Scientist: The target is a flavodoxin domain-containing protein from Crossiella equi: MTVLIGYASAHGATRGVAERIGAVLSSRHHPVDVLDLADPVSAGGYSAYVLGSAVHDQAWLESARRFVAVHEAALAARPLWLFSIGMPGTLRPPLNRWARREERHLVGSFRDRVHARDHRLFTGVVVPAQLNRLGRLLFRLAGGRYGDFRDWQAIEAWADGIAEALDQEVTR

The starting design is a 65-residue minibinder: SEEERQTRAVLARFRKVVRRENGGPEEGDAPSFLRFIVRGIESGKLTPEEQRAWVRKIERFIRSR

Structure prediction before any mutation:
């Protein structure tokens, strides 16, 4: 009864979130595989799915989008949770409000097709080394703040909710 | 409206400056942030005061280039 936690990550922040979700599920006695969706990953043999991706240009990364497209039927047949790692917590008003709104709906194109139970947006990490000079200028123009903005309490609480939902599946 | 036309002109110039300084195709961090900023301003979700403040910010950026 293993849960697949699949992630697509550009700089490691999303991998770290996927690993923390996996640790919470494992501590609640739900075996997990935490796998990078850029690698060949079989969707078969899992009892549930948690899939997440960094957000770039208002979309999930290509490897995550491809995985969902290729495995749509398998994903739709089992409990599925989605998470996104974006940058709205790094921005000052007013663009932070717009970013949160847009990023919460970015998976809407496939969310209903795969019957996802929930989608959560978390803020990730932005550091200057991730950006070239012009990118840093535009990030600052947009009101951006560098740092690690991952809310581990919110992430762990979300993972606890997943574990509780999985407990109910086991009890039938 | 004249204000809407002025905003469109400022955004068109903003796109040109960023594309020129990016030195290549529409890929990478800078074009992504350009699209994000422009979509936010064009979204209709900002108050008029917020929109004017953003247009002034972009004009200052353009002048500094």

How does it sit?

Colleague: All structures and binding changes here are computed, not measured. Binder helix 2 lays F33, F36 and I37 on a hydrophobic surface including target M87, L91, W98, F139 and A142, while R35 and R39 form salt bridges with target D57. From helices 1 and 3, F14 and F61 cover target L138 and L141, and E50 pairs with target R97. This design is our first reference.

Scientist: Summarise the binding consequence of D29Y/A30V.

Colleague: Reduced binding is predicted. Y29 keeps target L131 and adds H56 and M87, and V30 stays on target L134. Elsewhere, though, binder F36 loses target L95 and W98, and binder E21 loses target L134, which may outweigh the gains.

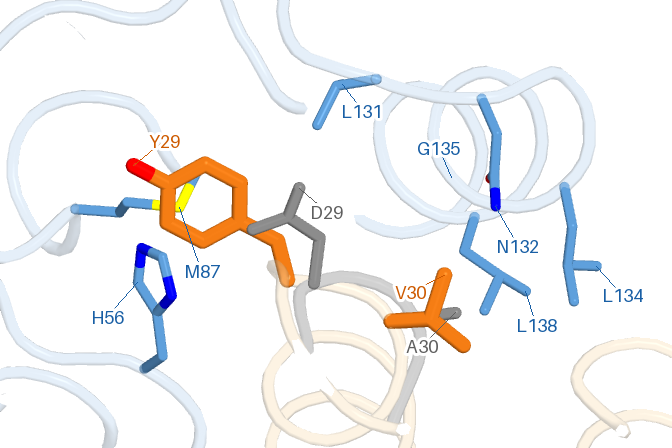
D29Y/A30V near target H56, M87, L131 and L134, with the old binder laid onto the new pose: old side chains gray, new orange, target residues blue. These views use one predicted model apiece and draw its polar contacts as dashes; the description keeps to bonds found in a majority of the models.

Scientist: Does F14E/S32R compromise recognition of the target?

Colleague: Yes, severely in the prediction, with no reliable placement. F14 covered target L138 and L141, and S32 hydrogen-bonded to target H56. A charge against leucines is plausibly costly, but either substitution could be responsible.

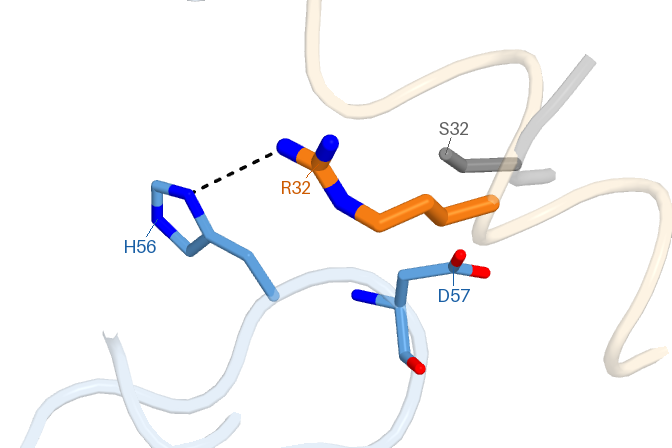
S32R beside target H56 and D57.

Scientist: How does V18F/R35N/R39E look for binding?

Colleague: Very poor; predicted binding deteriorates sharply and the pose is uncertain. V18 touched target L138, and both arginines paired with target D57. Removing their positive charges and adding a negative one probably turns attraction into repulsion.

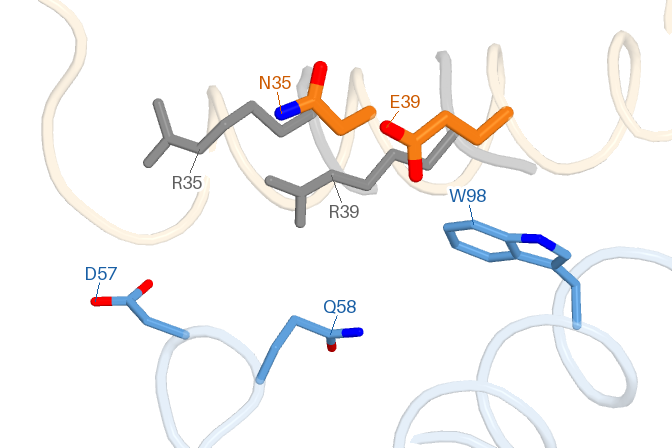
R35N/R39E near target D57, Q58 and W98.

Scientist: Summarise the consequence of F14Y/E50Q.

Colleague: Greatly reduced predicted binding, without a dependable structure. Tyrosine brings a hydroxyl toward the target's leucines, and glutamine cannot keep the salt bridge to target R97. Either could hurt.

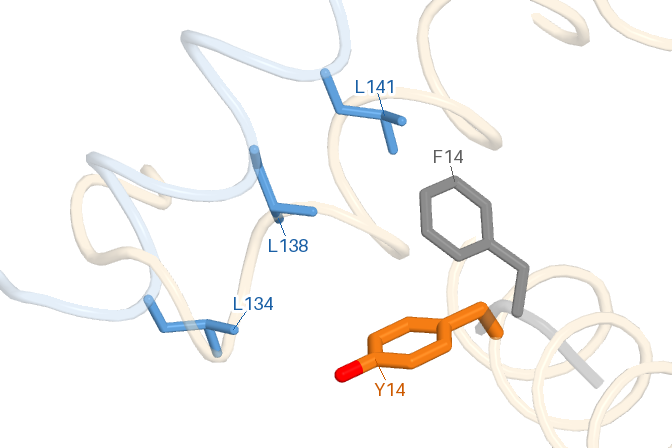
F14Y laid onto the earlier pose, near target L134, L138 and L141.

Scientist: Does F36M/G40A compromise recognition?

Colleague: No, modelled recognition improves, and this becomes the reference. M36 keeps target L91 and W98 while giving up L95 and A99. A40 rests on target W98, which glycine only grazed. A flexible chain and an added methyl may together fit that ring better.

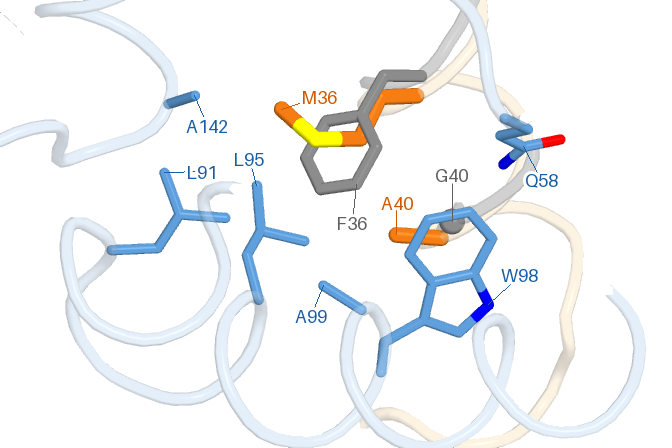
F36M/G40A among target L91, L95, W98 and A99.

Scientist: How does E21L/F33L/K45Q look?

Colleague: Promising: predicted binding improves, and all three carry forward. L21 offers target L134 a nonpolar partner. L33 keeps phenylalanine's contacts except target L131. K45 held a positive charge near target R101, whereas Q45 hydrogen-bonds to it and touches target W98. Binder A40 also gains target L95. Relieved repulsion and better packing may both contribute.

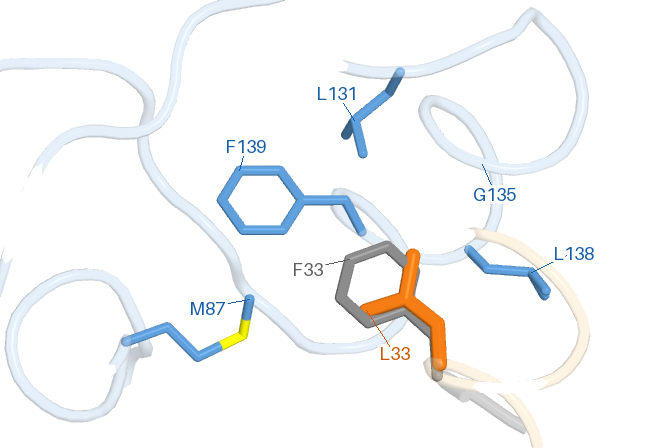
F33L among target M87, L131, G135, L138 and F139.

Scientist: Summarise the effect of P25R/E27D/D29P/R63A.

Colleague: Predicted binding is essentially unaltered, so the reference stays. Binder positions 25, 27 and 63 make no lasting contact before or after, and P29 touches target L131 as aspartate did.

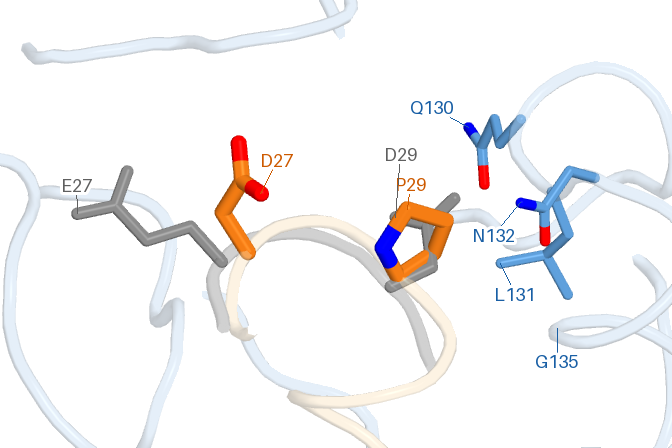
E27D/D29P with target Q130, L131 and N132.

Scientist: Does G28A/R35G/A40S/W54F compromise recognition?

Colleague: Yes, computed recognition suffers. G35 loses the salt bridge to target D57, and F54 no longer reaches target P94. S40 keeps its contacts but puts a hydroxyl against target L95 and W98, while A28 has no steady partner. The cost may be shared.

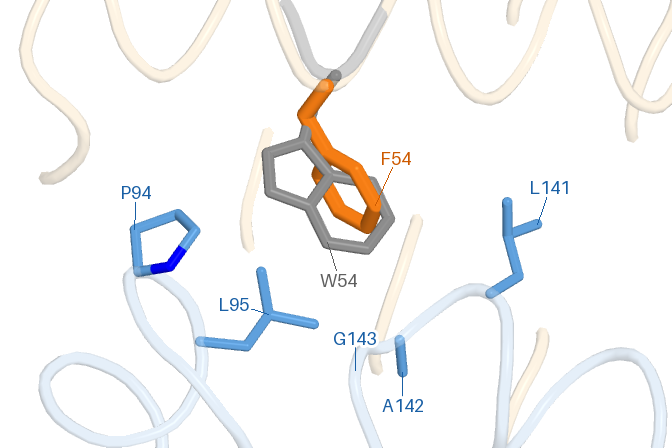
W54F near target P94, L95, L141 and A142.

Scientist: How does D29N/L33F/L34V/R39L look?

Colleague: Poor; predicted binding deteriorates. N29 gains a hydrogen bond to the backbone of target N132, F33 regains target L131, and position 34 stays marginal. L39 keeps target W98 but loses target Q58, hydrogen bond included, which may count for more.

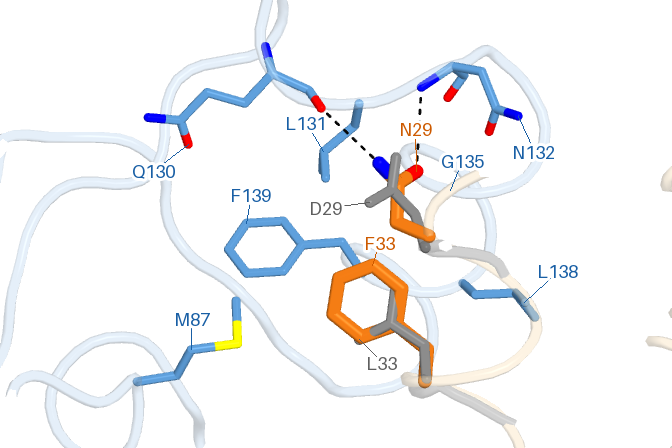
D29N/L33F near target M87, L131, N132 and F139.

Scientist: Summarise what F14M/V18P/A30Q does to binding.

Colleague: It is predicted to fall steeply, leaving no trustworthy pose. The original residues covered target L134, L138 and L141. Proline may distort helix 1, methionine removes a ring, and glutamine puts polar bulk in a small hydrophobic spot.

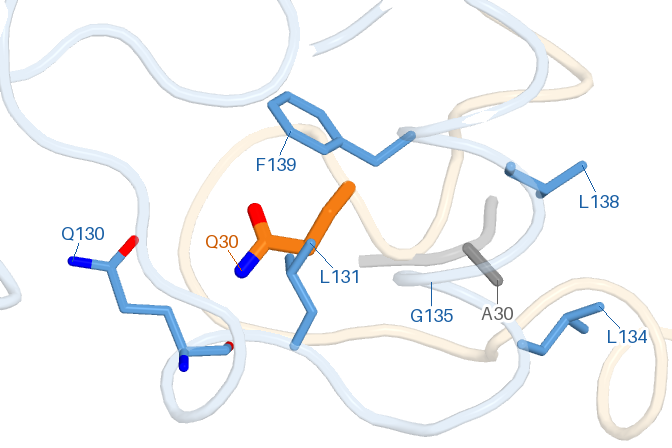
A30Q laid onto the earlier pose, near target L131, L134 and L138.

Scientist: Does L33Q/R35H/R39Y/R65M compromise recognition?

Colleague: Yes, predicted recognition is far poorer, and the binder's position is unresolved. Glutamine would put a polar group against target M87, L138 and F139, and the arginines that bonded to target D57 and Q58 are gone. R65 only brushed target L137, so it probably matters less.

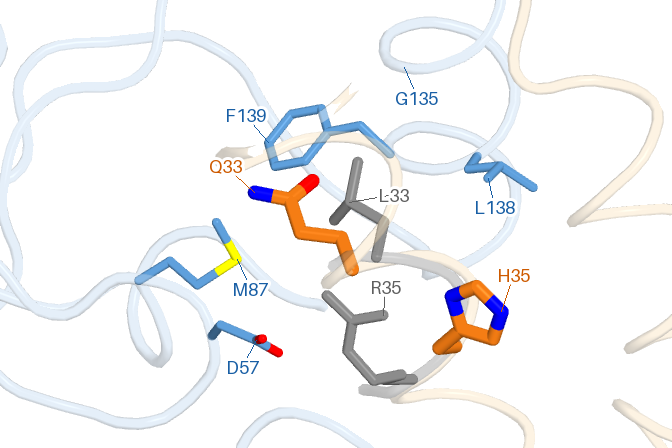
L33Q/R35H laid onto the earlier pose, near target D57, M87, L138 and F139.

Scientist: How does L21V/S43Y look?

Colleague: Poor; modelled binding weakens. V21 still meets target L134, Y43 merely skims target W98 and R101, and binder R39 loses its hydrogen bond to target Q58. That loss, or valine's weaker preference for helices, could explain it.

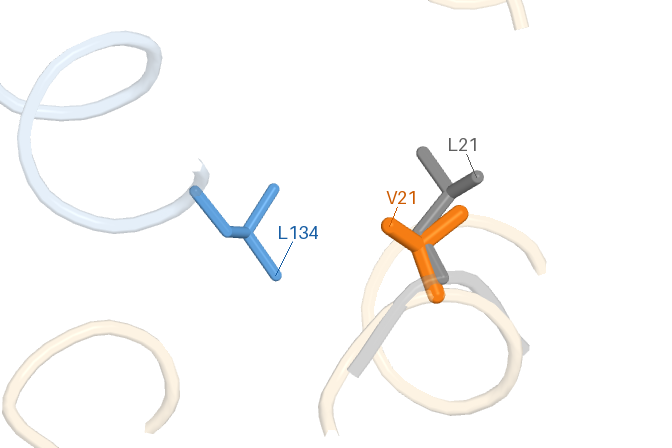
L21V beside target L134.

Scientist: Summarise the consequence of F14V/V18Y/N22I/K57F.

Colleague: Much reduced predicted binding, with no credible arrangement. Three substitutions reshape the helix 1 face over target L134, L138 and L141. Phenylalanine also cannot make the hydrogen bond from binder K57 to the backbone of target L141. Their effects cannot be separated.

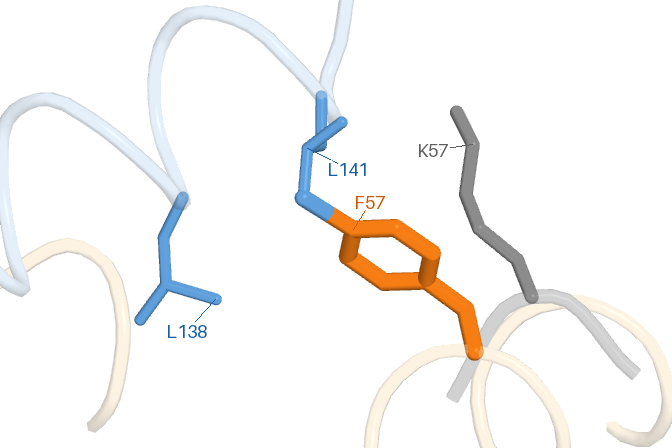
K57F near target L138 and L141.

Scientist: Does F14Y/V18L/A40W/E50Q compromise recognition?

Colleague: Yes, a large loss is predicted, and no clear pose emerges. Tryptophan probably crowds target L95 and W98 where alanine fitted. However, F14Y/E50Q already fared badly alone, so A40W cannot be singled out.

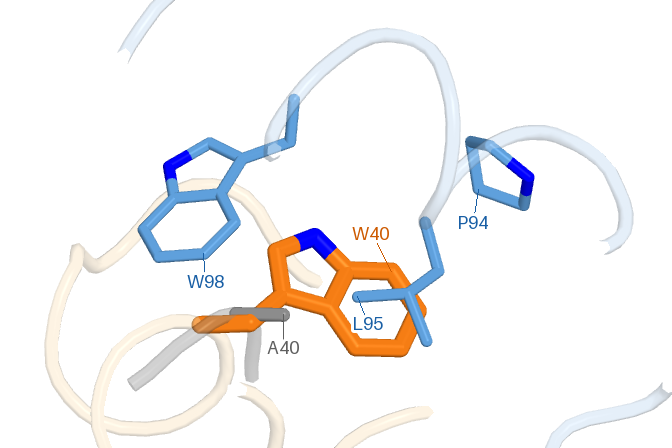
A40W near target P94, L95 and W98.

Scientist: How does R8Q/I41V/W54E/R63A look?

Colleague: Promising: computed binding improves, making this the reference. Of these positions, only 54 steadily touches the target. E54 keeps target P94 and L95 but releases L141 and A142. Meanwhile binder I37 gains target L138 and L141, and binder R39 regains its salt bridge with target D57. Removing the bulky ring may let helix 2 settle, though the other substitutions could help indirectly.

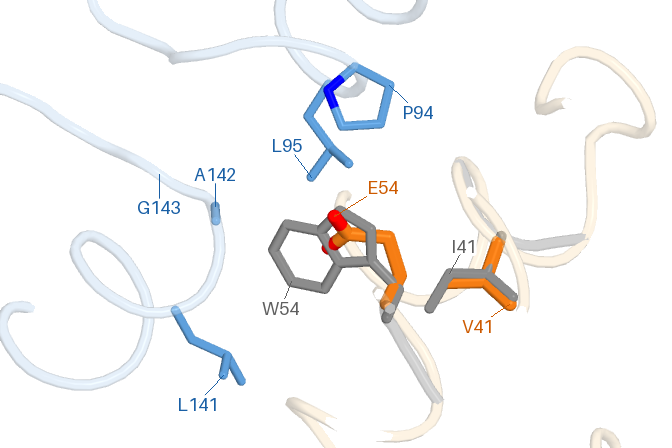
I41V/W54E with target P94, L95, L141 and A142.

Scientist: Summarise the effect of I37V/E50K.

Colleague: Sharply reduced binding is expected, and the new contacts are uncertain. Valine shortens a side chain that met target L138, L141 and A142. Lysine replaces the acidic partner of target R97 and probably repels it.

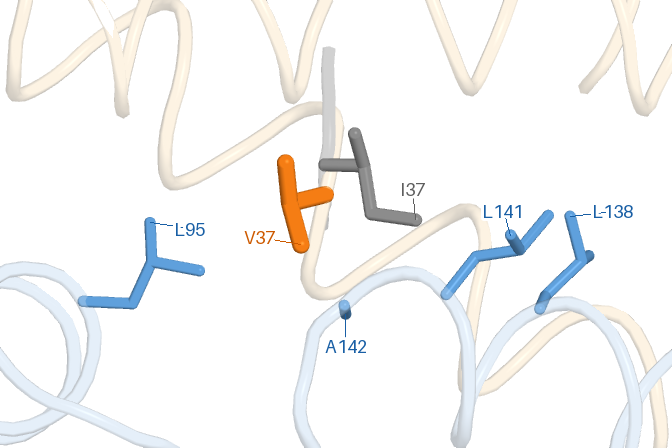
I37V among target L95, L138, L141 and A142.

Scientist: Does R35Y/E50L/K57V/I58W compromise recognition?

Colleague: Yes, heavily in the prediction, with no convincing complex. The side chains that bonded to target D57, R97 and the L141 backbone all go, and tryptophan adds bulk where I58 hardly reached target L141. Losing those polar anchors together is a likely cause.

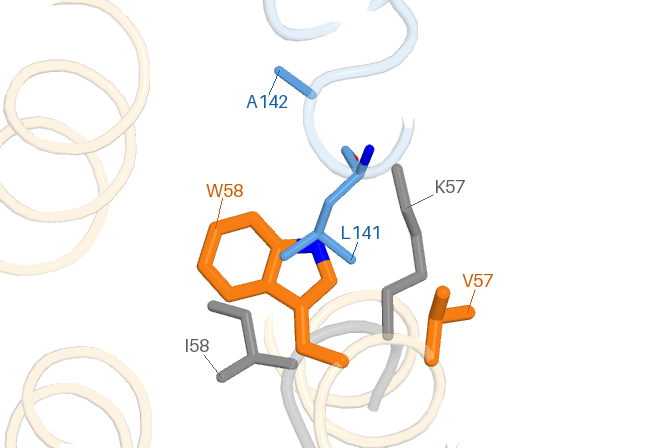
K57V/I58W laid onto the earlier pose, near target L141 and A142.

Scientist: How does L34Y/Q45V/E54Q/K57R look?

Colleague: Unremarkable, with predicted binding about unchanged, so the reference stays. Y34 remains peripheral, and V45 keeps target W98 and R101. R57 loses the hydrogen bond to the backbone of target L141, but Q54 makes one, perhaps compensating.

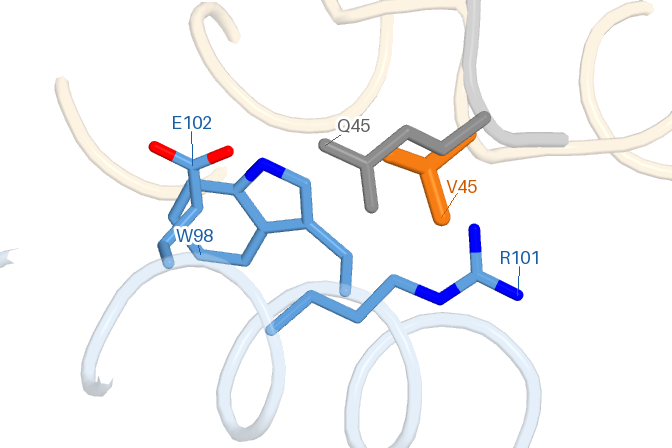
Q45V near target W98, R101 and E102.

Scientist: Which design is best overall?

Colleague: The one carrying R8Q/E21L/F33L/F36M/G40A/I41V/K45Q/W54E/R63A. It is predicted to bind far better than the start, with a confidently modelled interface.

Its sequence is: SEEERQTQAVLARFRKVVRRLNGGPEEGDAPSLLRMIVRAVESGQLTPEEQRAEVRKIERFIASR

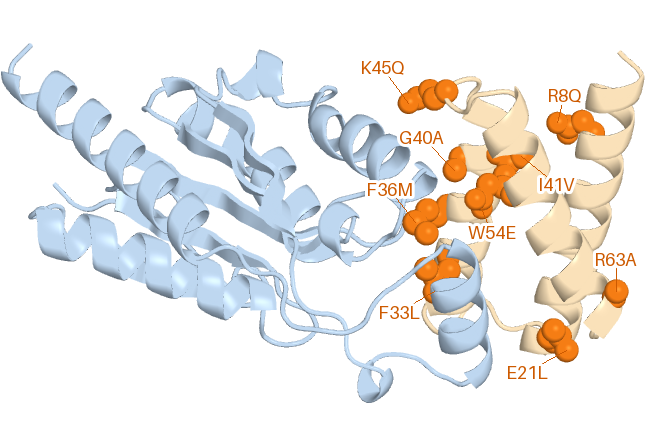
The whole final complex, target pale blue and binder pale orange, with side chains that differ from the start as orange spheres.

Scientist: What does this target want from a binder?

Colleague: Substitutions always came in groups, so single-position preferences are inferences. The predictions favor a hydrophobic centre of moderate size: binder L33, M36, I37 and a small A40 against target M87, L91, L95, W98, F139 and A142. Alongside, binder F14, V18, L21 and F61 cover the target's leucine ridge of L134, L138 and L141.

Around that centre they favor complementary polar groups: binder R35 and R39 for target D57, binder E50 for target R97, and a hydrogen-bond donor such as K57 for the backbone of target L141. They also lean toward a neutral residue at binder position 45, near target R101, and glutamate or glutamine at binder position 54.

They disfavor polar groups in the centre, bulk at binder position 40 and proline within helix 1. Every design that replaces binder F14, V18, R35, R39 or E50 is predicted to bind worse, so those are the first residues to preserve.